Target, the 4-hydroxyphenylacetate 3-monooxygenase reductase component from Actinomycetes: MAGFATGVIVLTVRDGRDDHGVTVSSFLSVSADPPTVLASLTTTSYLAEVLTRRDRWAATILSAGQRALAGRFAMSGRPGARVLLAAEPHHRGTASDALILDGGVAAFECATRDRVPAGDHTLFIADVLAIDPAPSAPAPLLRVNHRYVTPEPR

Starting design, a 69-residue minibinder: SIFDFGEMTPEKAAWRKEDYSDWSKPMLEASIEKLRKQLASGKLSPKRRRFEEKMLQLAEEALAELDAQ

Predicted complex (target, then binder):
Amino acid sequence: MAGFATGVIVLTVRDGRDDHGVTVSSFLSVSADPPTVLASLTTTSYLAEVLTRRDRWAATILSAGQRALAGRFAMSGRPGARVLLAAEPHHRGTASDALILDGGVAAFECATRDRVPAGDHTLFIADVLAIDPAPSAPAPLLRVNHRYVTPEPR
Amino acid sequence: SIFDFGEMTPEKAAWRKEDYSDWSKPMLEASIEKLRKQLASGKLSPKRRRFEEKMLQLAEEALAELDAQ
């Protein structure tokens, strides 16, 4: 799978007084009507545990300039999302109550519809509550061969 | 999964060290505190424990580098 190029997404969720986030590449659009997305998480991961009891979350598709943020949300032992974003532009999504990173390609606010076991992962199939479009169309951050890369300008 | 917690190879350690070089002191301090609590909990598998011990080492080295500036 290392040669498979993907986008880079930060999933976020509010859990009481805490905000959690994780970098994933396993986020995709499933359906336009009704608007449906899917995220895949290791079942035993902390964010997967939170999503078994919180059904609203957000997904920010990172832009090419956001490599440092991708790294922060991928680190084992990372602090909560508010600490990681303290010096970064962000806002709270009104539909999901989750933190949304500014400057991405787009953000999706989601409500889990179904949870499907898939081996050692759980698929979270979700309704799209809101789409937070980028005012410009920034180039996406990509991941291939375990590295973050940027696409060539068109 | 979030880029897999598999074996801590020298390549993975180099990536993590590079990532930490972008972190502020408050982020490193919060991460170090969280890693220490997790390691003290007794709830980590041996594989996860070894991985998190290496992460703690890298975070402490990054903090020391910041303090030396």

The site centered on a target loop, M75 to P79, with helical residues including R67, A68, G71, R72, V83 and L84 on either side, and R143, H146 and Y148 nearby. The binder approached it with three helices and their adjoining loops. All structures and binding effects were predicted by computation, and none was measured experimentally. Each variant was compared with its parent, the best design at that point. Substitutions always refer to the binder.

## Round 1: F5→N and R16→L

Binder F5, in the N-terminal loop, lay against target S76, and binder R16, in helix 1, against target M75. The variant carrying F5→N and R16→L was predicted to be a far weaker binder than the parent. It could not be placed reliably on the target. Loss of the aromatic ring or of the charge may have contributed, but the effects were not separated.

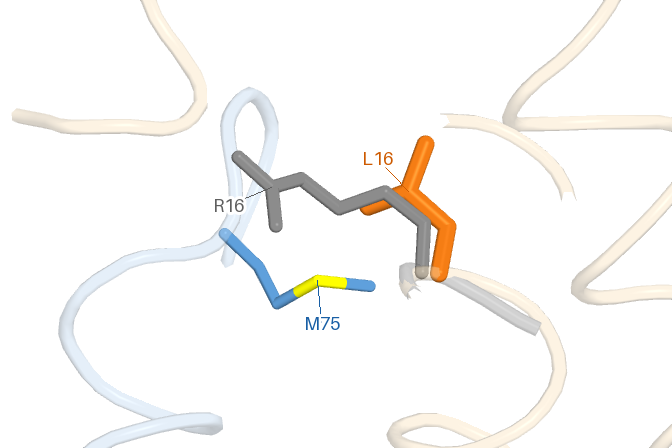
R16→L beside target M75, with the old side chain in gray, the new one in orange and the target in blue. Dashes in these pictures mark polar contacts in a single prediction; the text goes by what most predictions agree on, which may be fewer bonds.

## Round 2: F3→Y

F3→Y added a hydroxyl to a loop residue that contacted target T23, A74 and R143. The substitution left predicted binding about the same, and the parent was kept. The tyrosine only grazed A74, and binder F51 lost contact with target S76, suggesting that the original contacts contributed little.

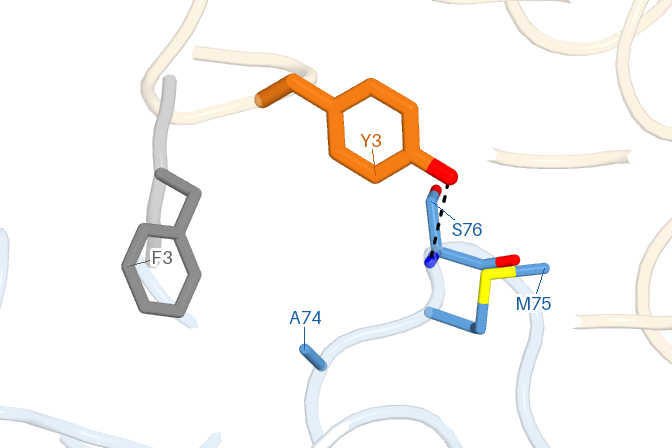
F3→Y near target A74, M75 and S76, with the old binder superimposed on the new pose.

## Round 3: R16→I and D22→E

R16→I and D22→E both altered helix 1, where the arginine contacted target M75 and the aspartate scarcely reached target A68 and R72. The variant was predicted to bind more strongly and became the parent. Binder I16 retained the M75 contact, while E22 rested against A68 and R72 and formed a salt bridge with the latter. Binder F51 lost contact with target S76. The extra methylene of glutamate probably brought the carboxylate within reach of R72, although this round isolated neither substitution.

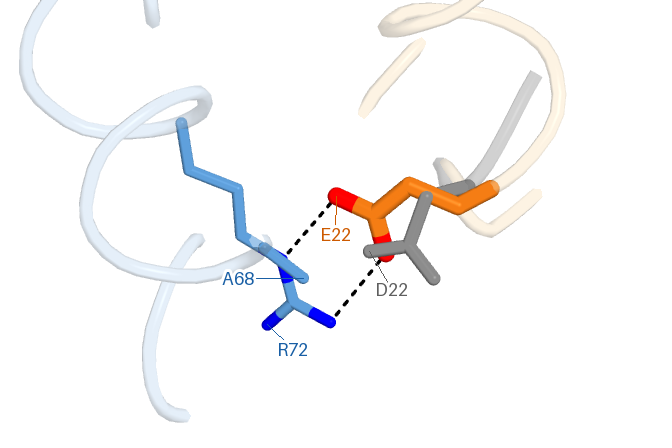
D22→E with target A68 and R72.

## Round 4: W23→T

W23→T replaced a tryptophan, in the loop after helix 1, that nestled among target R72, M75, R78 and P79. Predicted binding was much worse, and the substitution was dropped. No reliable binding mode emerged. Threonine was probably too small to replace an indole spanning methionine, proline and arginine surfaces.

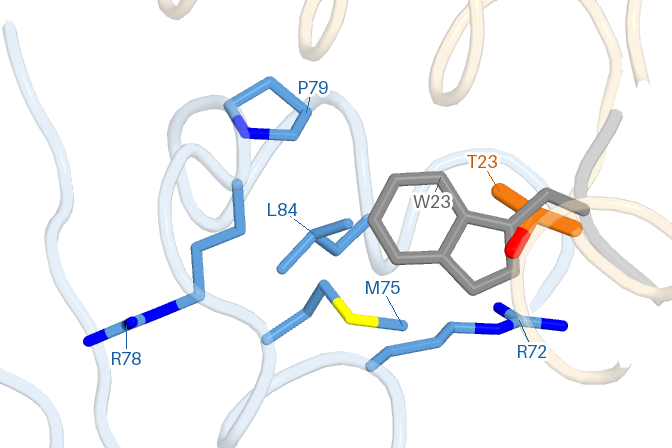
W23→T superimposed on the earlier design's pose, with target R72, M75, R78, P79 and L84.

## Round 5: E11→W

E11→W removed a helix 1 glutamate that formed a salt bridge with target R147. Computed affinity was essentially retained, and the parent stood. The tryptophan found no persistent partner on the target, so the ion pair appeared dispensable.

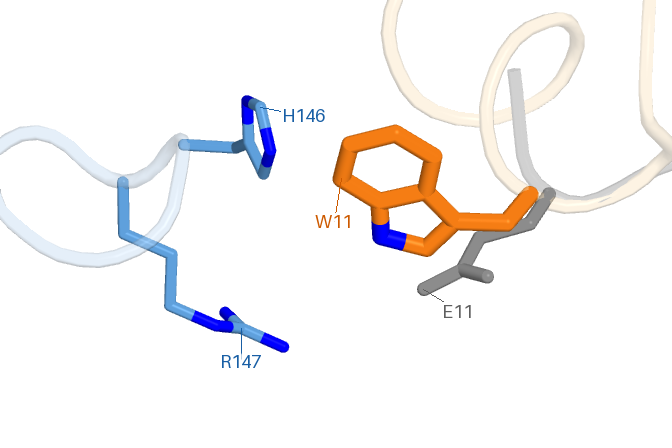
E11→W with target H146 and R147.

## Round 6: S31→D

S31→D altered a helix 2 serine that was hydrogen-bonded to the backbone of target G77. Relative to the parent, the variant was expected to bind far more weakly and was discarded. Its position on the target was uncertain. Aspartate is larger, charged and normally unable to donate a side-chain hydrogen bond, any of which could have disfavored close approach to the loop backbone.

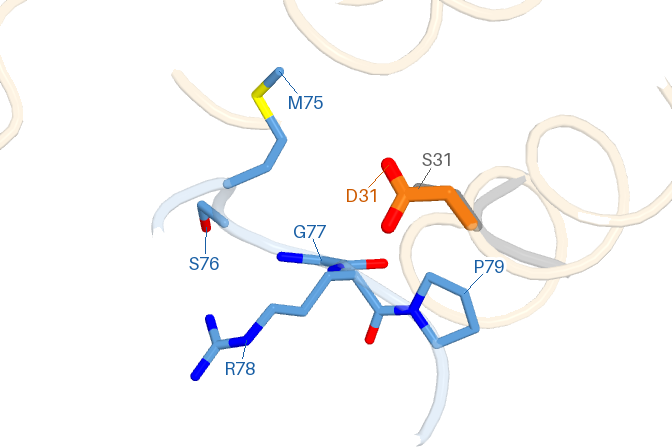
S31→D superimposed on the earlier design's pose, with target M75 to P79.

## Round 7: E22→K

E22→K reversed the charge of the residue that contacted target A68 and paired with R72. The variant was by far the weaker predicted binder and was not kept. The salt bridge was gone, and the lysine lay near target R67. Lost attraction and added repulsion on this arginine-rich surface were the likely causes.

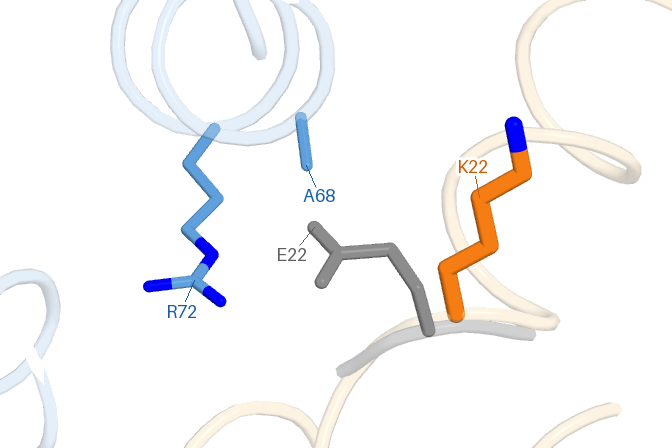
E22→K with target A68 and R72.

## Round 8: I2→V

I2→V shortened a residue near the N-terminus that only brushed target R143. It made the modelled binding neither appreciably tighter nor looser, and the parent was kept. Valine made glancing contact with target R143 and H146, consistent with a peripheral position.

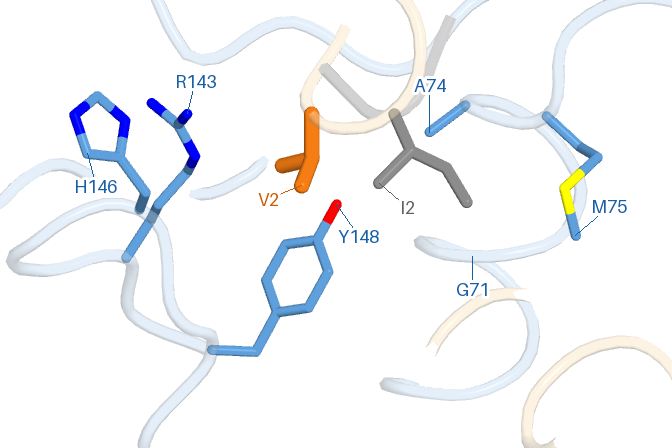
I2→V with target residues including R143, H146 and Y148.

## Round 9: E11→K

E11→K placed a positive charge where glutamate had paired with target R147. The variant was predicted to bind about as strongly as the parent and was not adopted. Lysine made no lasting target contact. Unlike position 22, this position tolerated charge reversal, perhaps because the side chain could turn toward solvent.

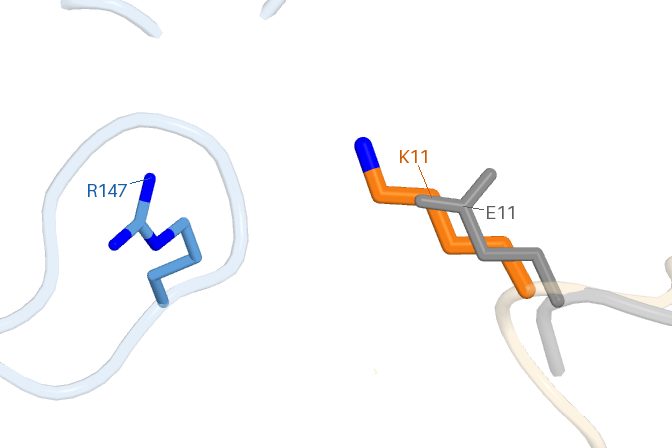
E11→K with target R147.

## Round 10: K34→F

K34→F replaced a helix 2 lysine that was hydrogen-bonded to the backbone of target R78. Binding was computed to be much worse, and the variant was set aside. No dependable arrangement of the complex was obtained. A phenyl ring cannot replace the amine as a hydrogen-bond donor, which probably cost the binder an anchor on the loop.

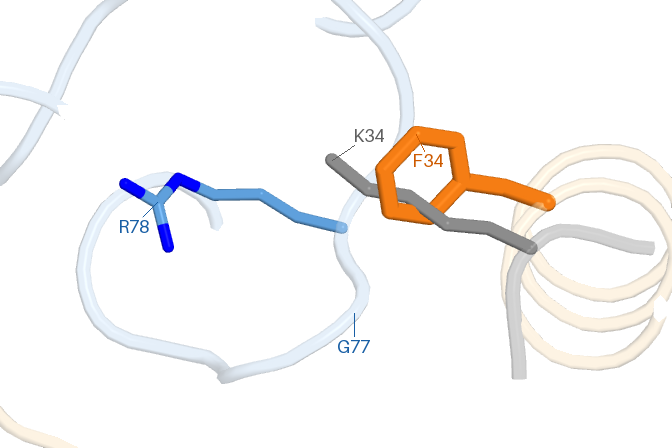
K34→F with target G77 and R78.

## Round 11: E22→S

E22→S put a short, neutral residue in place of the glutamate that engaged target A68 and R72. Predicted affinity diminished, and the parent was retained. Serine had no stable target contact, and the salt bridge from binder D19 to target R67 also disappeared. The penalty was milder than with lysine, plausibly because serine introduced no repulsion.

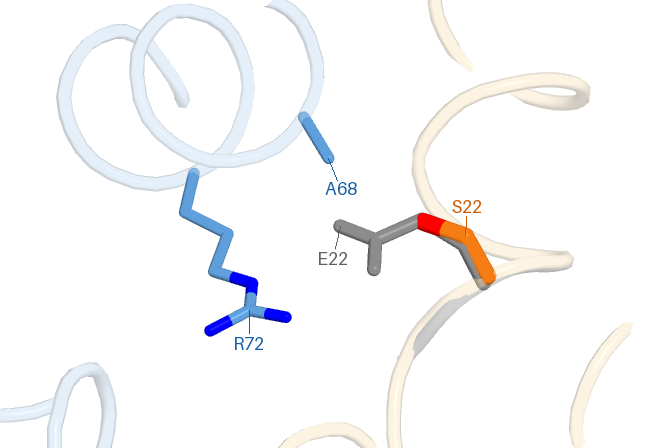
E22→S with target A68 and R72.

## Round 12: E52→Q

E52→Q neutralized a helix 3 residue in marginal contact with target S76. The variant was predicted to bind more tightly than the parent and replaced it. Glutamine formed a hydrogen bond with S76. Its amide has much the same reach as the carboxylate but can donate as well as accept, which may have suited the serine better.

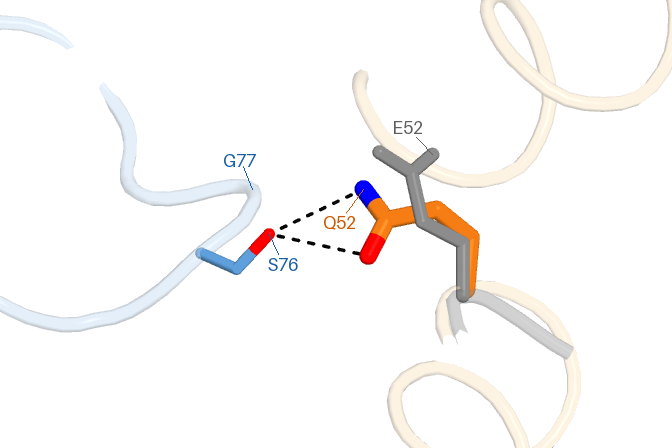
E52→Q with target S76 and G77.

## Round 13: D19→H

D19→H changed a helix 1 residue that lay against target M75. The variant was the stronger predicted binder and was carried forward. Histidine contacted target G71 as well as M75, and binder W15, one turn away, gained contacts with target G71, M75 and Y148. The ring probably covered the surface left open by glycine and helped seat the tryptophan.

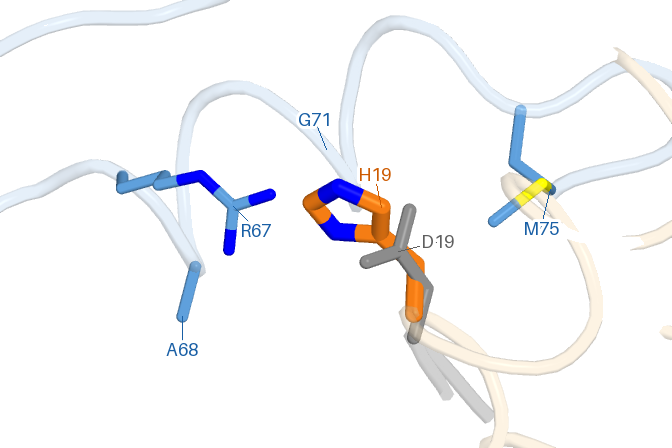
D19→H with target R67, A68, G71 and M75.

## Round 14: L35→F

L35→F enlarged a helix 2 residue that rested on target G77. The substitution left expected affinity roughly unchanged and was not adopted. Phenylalanine reached target S76 as well as G77, but binder H19 lost contact with target M75 and binder Q52 lost its hydrogen bond to S76. The gain and losses may have cancelled.

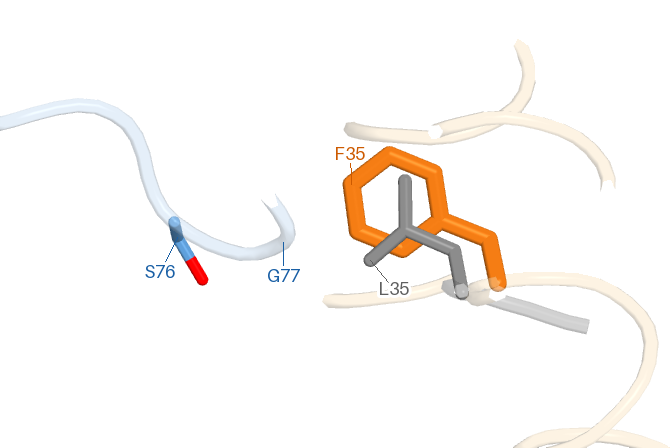
L35→F with target S76 and G77.

## Round 15: I16→N

I16→N introduced a polar side chain where isoleucine touched target M75. The variant was modelled to bind about as strongly as the parent, which was kept. Asparagine still contacted M75, although binder M55 lost contact with target S76. Position 16 thus seemed not to require a hydrophobic residue.

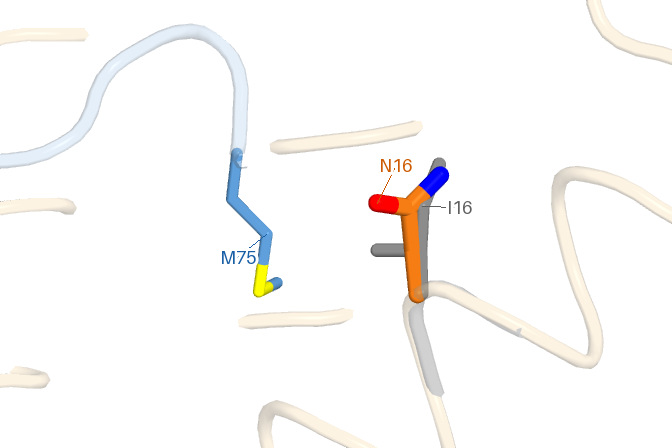
I16→N with target M75.

## Round 16: W15→F and E22→D

W15→F and E22→D reduced two helix 1 side chains. The tryptophan had contacted target G71, M75 and Y148, and the glutamate target A68 and R72. Predicted binding was far worse, and neither substitution was kept. Phenylalanine retained only Y148, aspartate made no sustained contact, and binder M55 separated from target M75. Both replacements probably lacked reach, but their shares of the loss were unresolved.

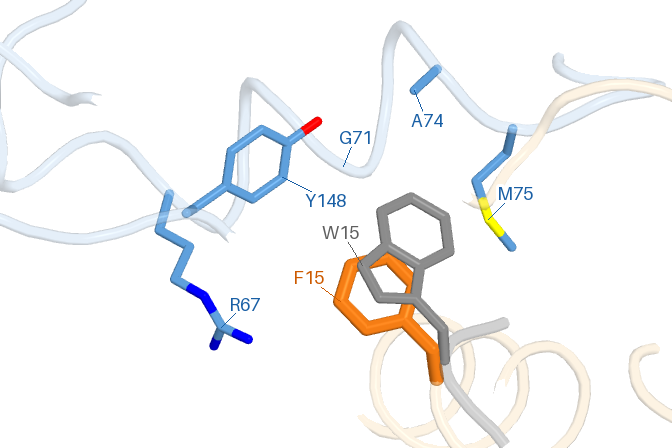
W15→F with target R67, G71, A74, M75 and Y148.

## Round 17: E22→S

E22→S again removed the partner of target A68 and R72, now in a parent carrying H19 and Q52. Computed affinity fell sharply, and the parent stood. Serine did not engage the target, the binder shifted, and its W23 lost contact with target R78. The larger penalty than in round 11 suggested that this parent relied more on E22 to hold its orientation.

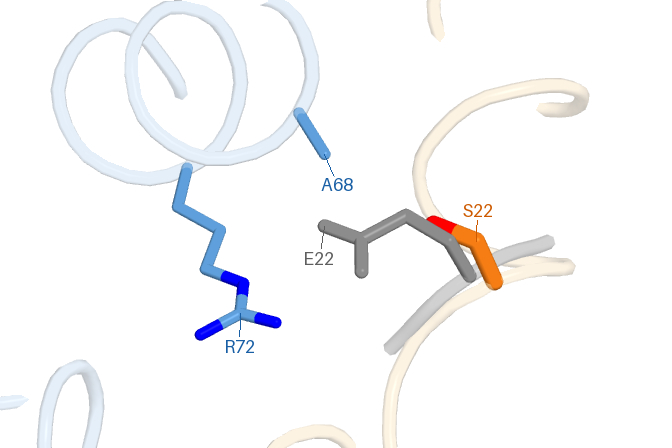
E22→S beside target A68 and R72.

## Round 18: I16→M and S31→M

I16→M and S31→M replaced the isoleucine on target M75 and the serine bonded to the target G77 backbone. Against the parent, the variant was predicted to bind far more weakly and was discarded. Binder M16 still touched M75, while M31 lay against target G77, R78 and P79 without the hydrogen bond. The binder moved: its W15 gained target A74 but lost Y148, its H19 lost target M75, and its W23 lost target R78. Bulk at position 31 was a plausible cause, given the tolerance of position 16 in round 15, but it was not tested alone.

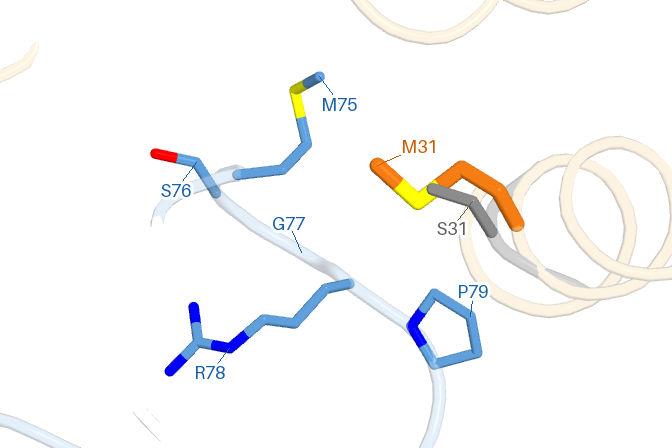
S31→M with target M75 to P79.

## Final design and preferences of the site

The best design, from round 13, carried R16→I, D19→H, D22→E and E52→Q: SIFDFGEMTPEKAAWIKEHYSEWSKPMLEASIEKLRKQLASGKLSPKRRRFQEKMLQLAEEALAELDAQ

It was predicted to bind far better than the starting design, and its interface was modelled with confidence.

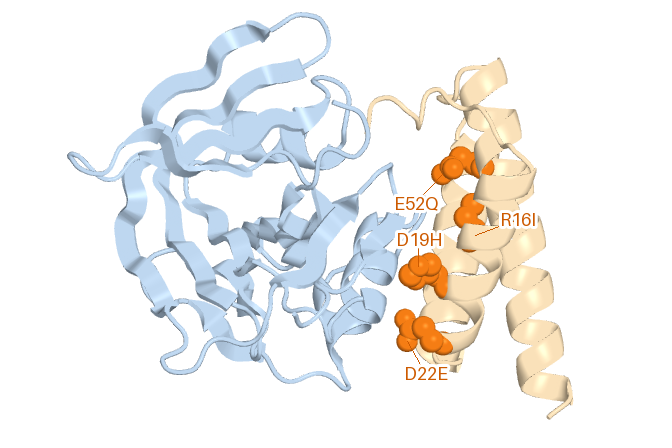
The whole final complex, with the target in pale blue, the binder in pale orange and side chains that differ from the start as orange spheres.

The predictions favored large rings around target M75: binder W23 toward target R72, R78 and P79, and binder H19 and probably W15 over target G71. Binder position 22 called for an acid long enough to reach target R72. Along the target loop, the favored side chains were hydrogen-bond donors, namely a small serine at binder position 31 for the G77 backbone, lysine at 34 for the R78 backbone, and glutamine at 52 for S76. Binder Y20, M27, A30, R48 and M55 also lined the interface but were never varied.

The predictions disfavored a short or positive side chain at binder position 22, a small one at 23, and replacement of the donors at 31 and 34. Binder positions 2, 3, 11, 16 and 35 tolerated the single substitutions tried, without predicted gain. New contacts brought no predicted benefit when they came at the expense of the existing packing around target M75.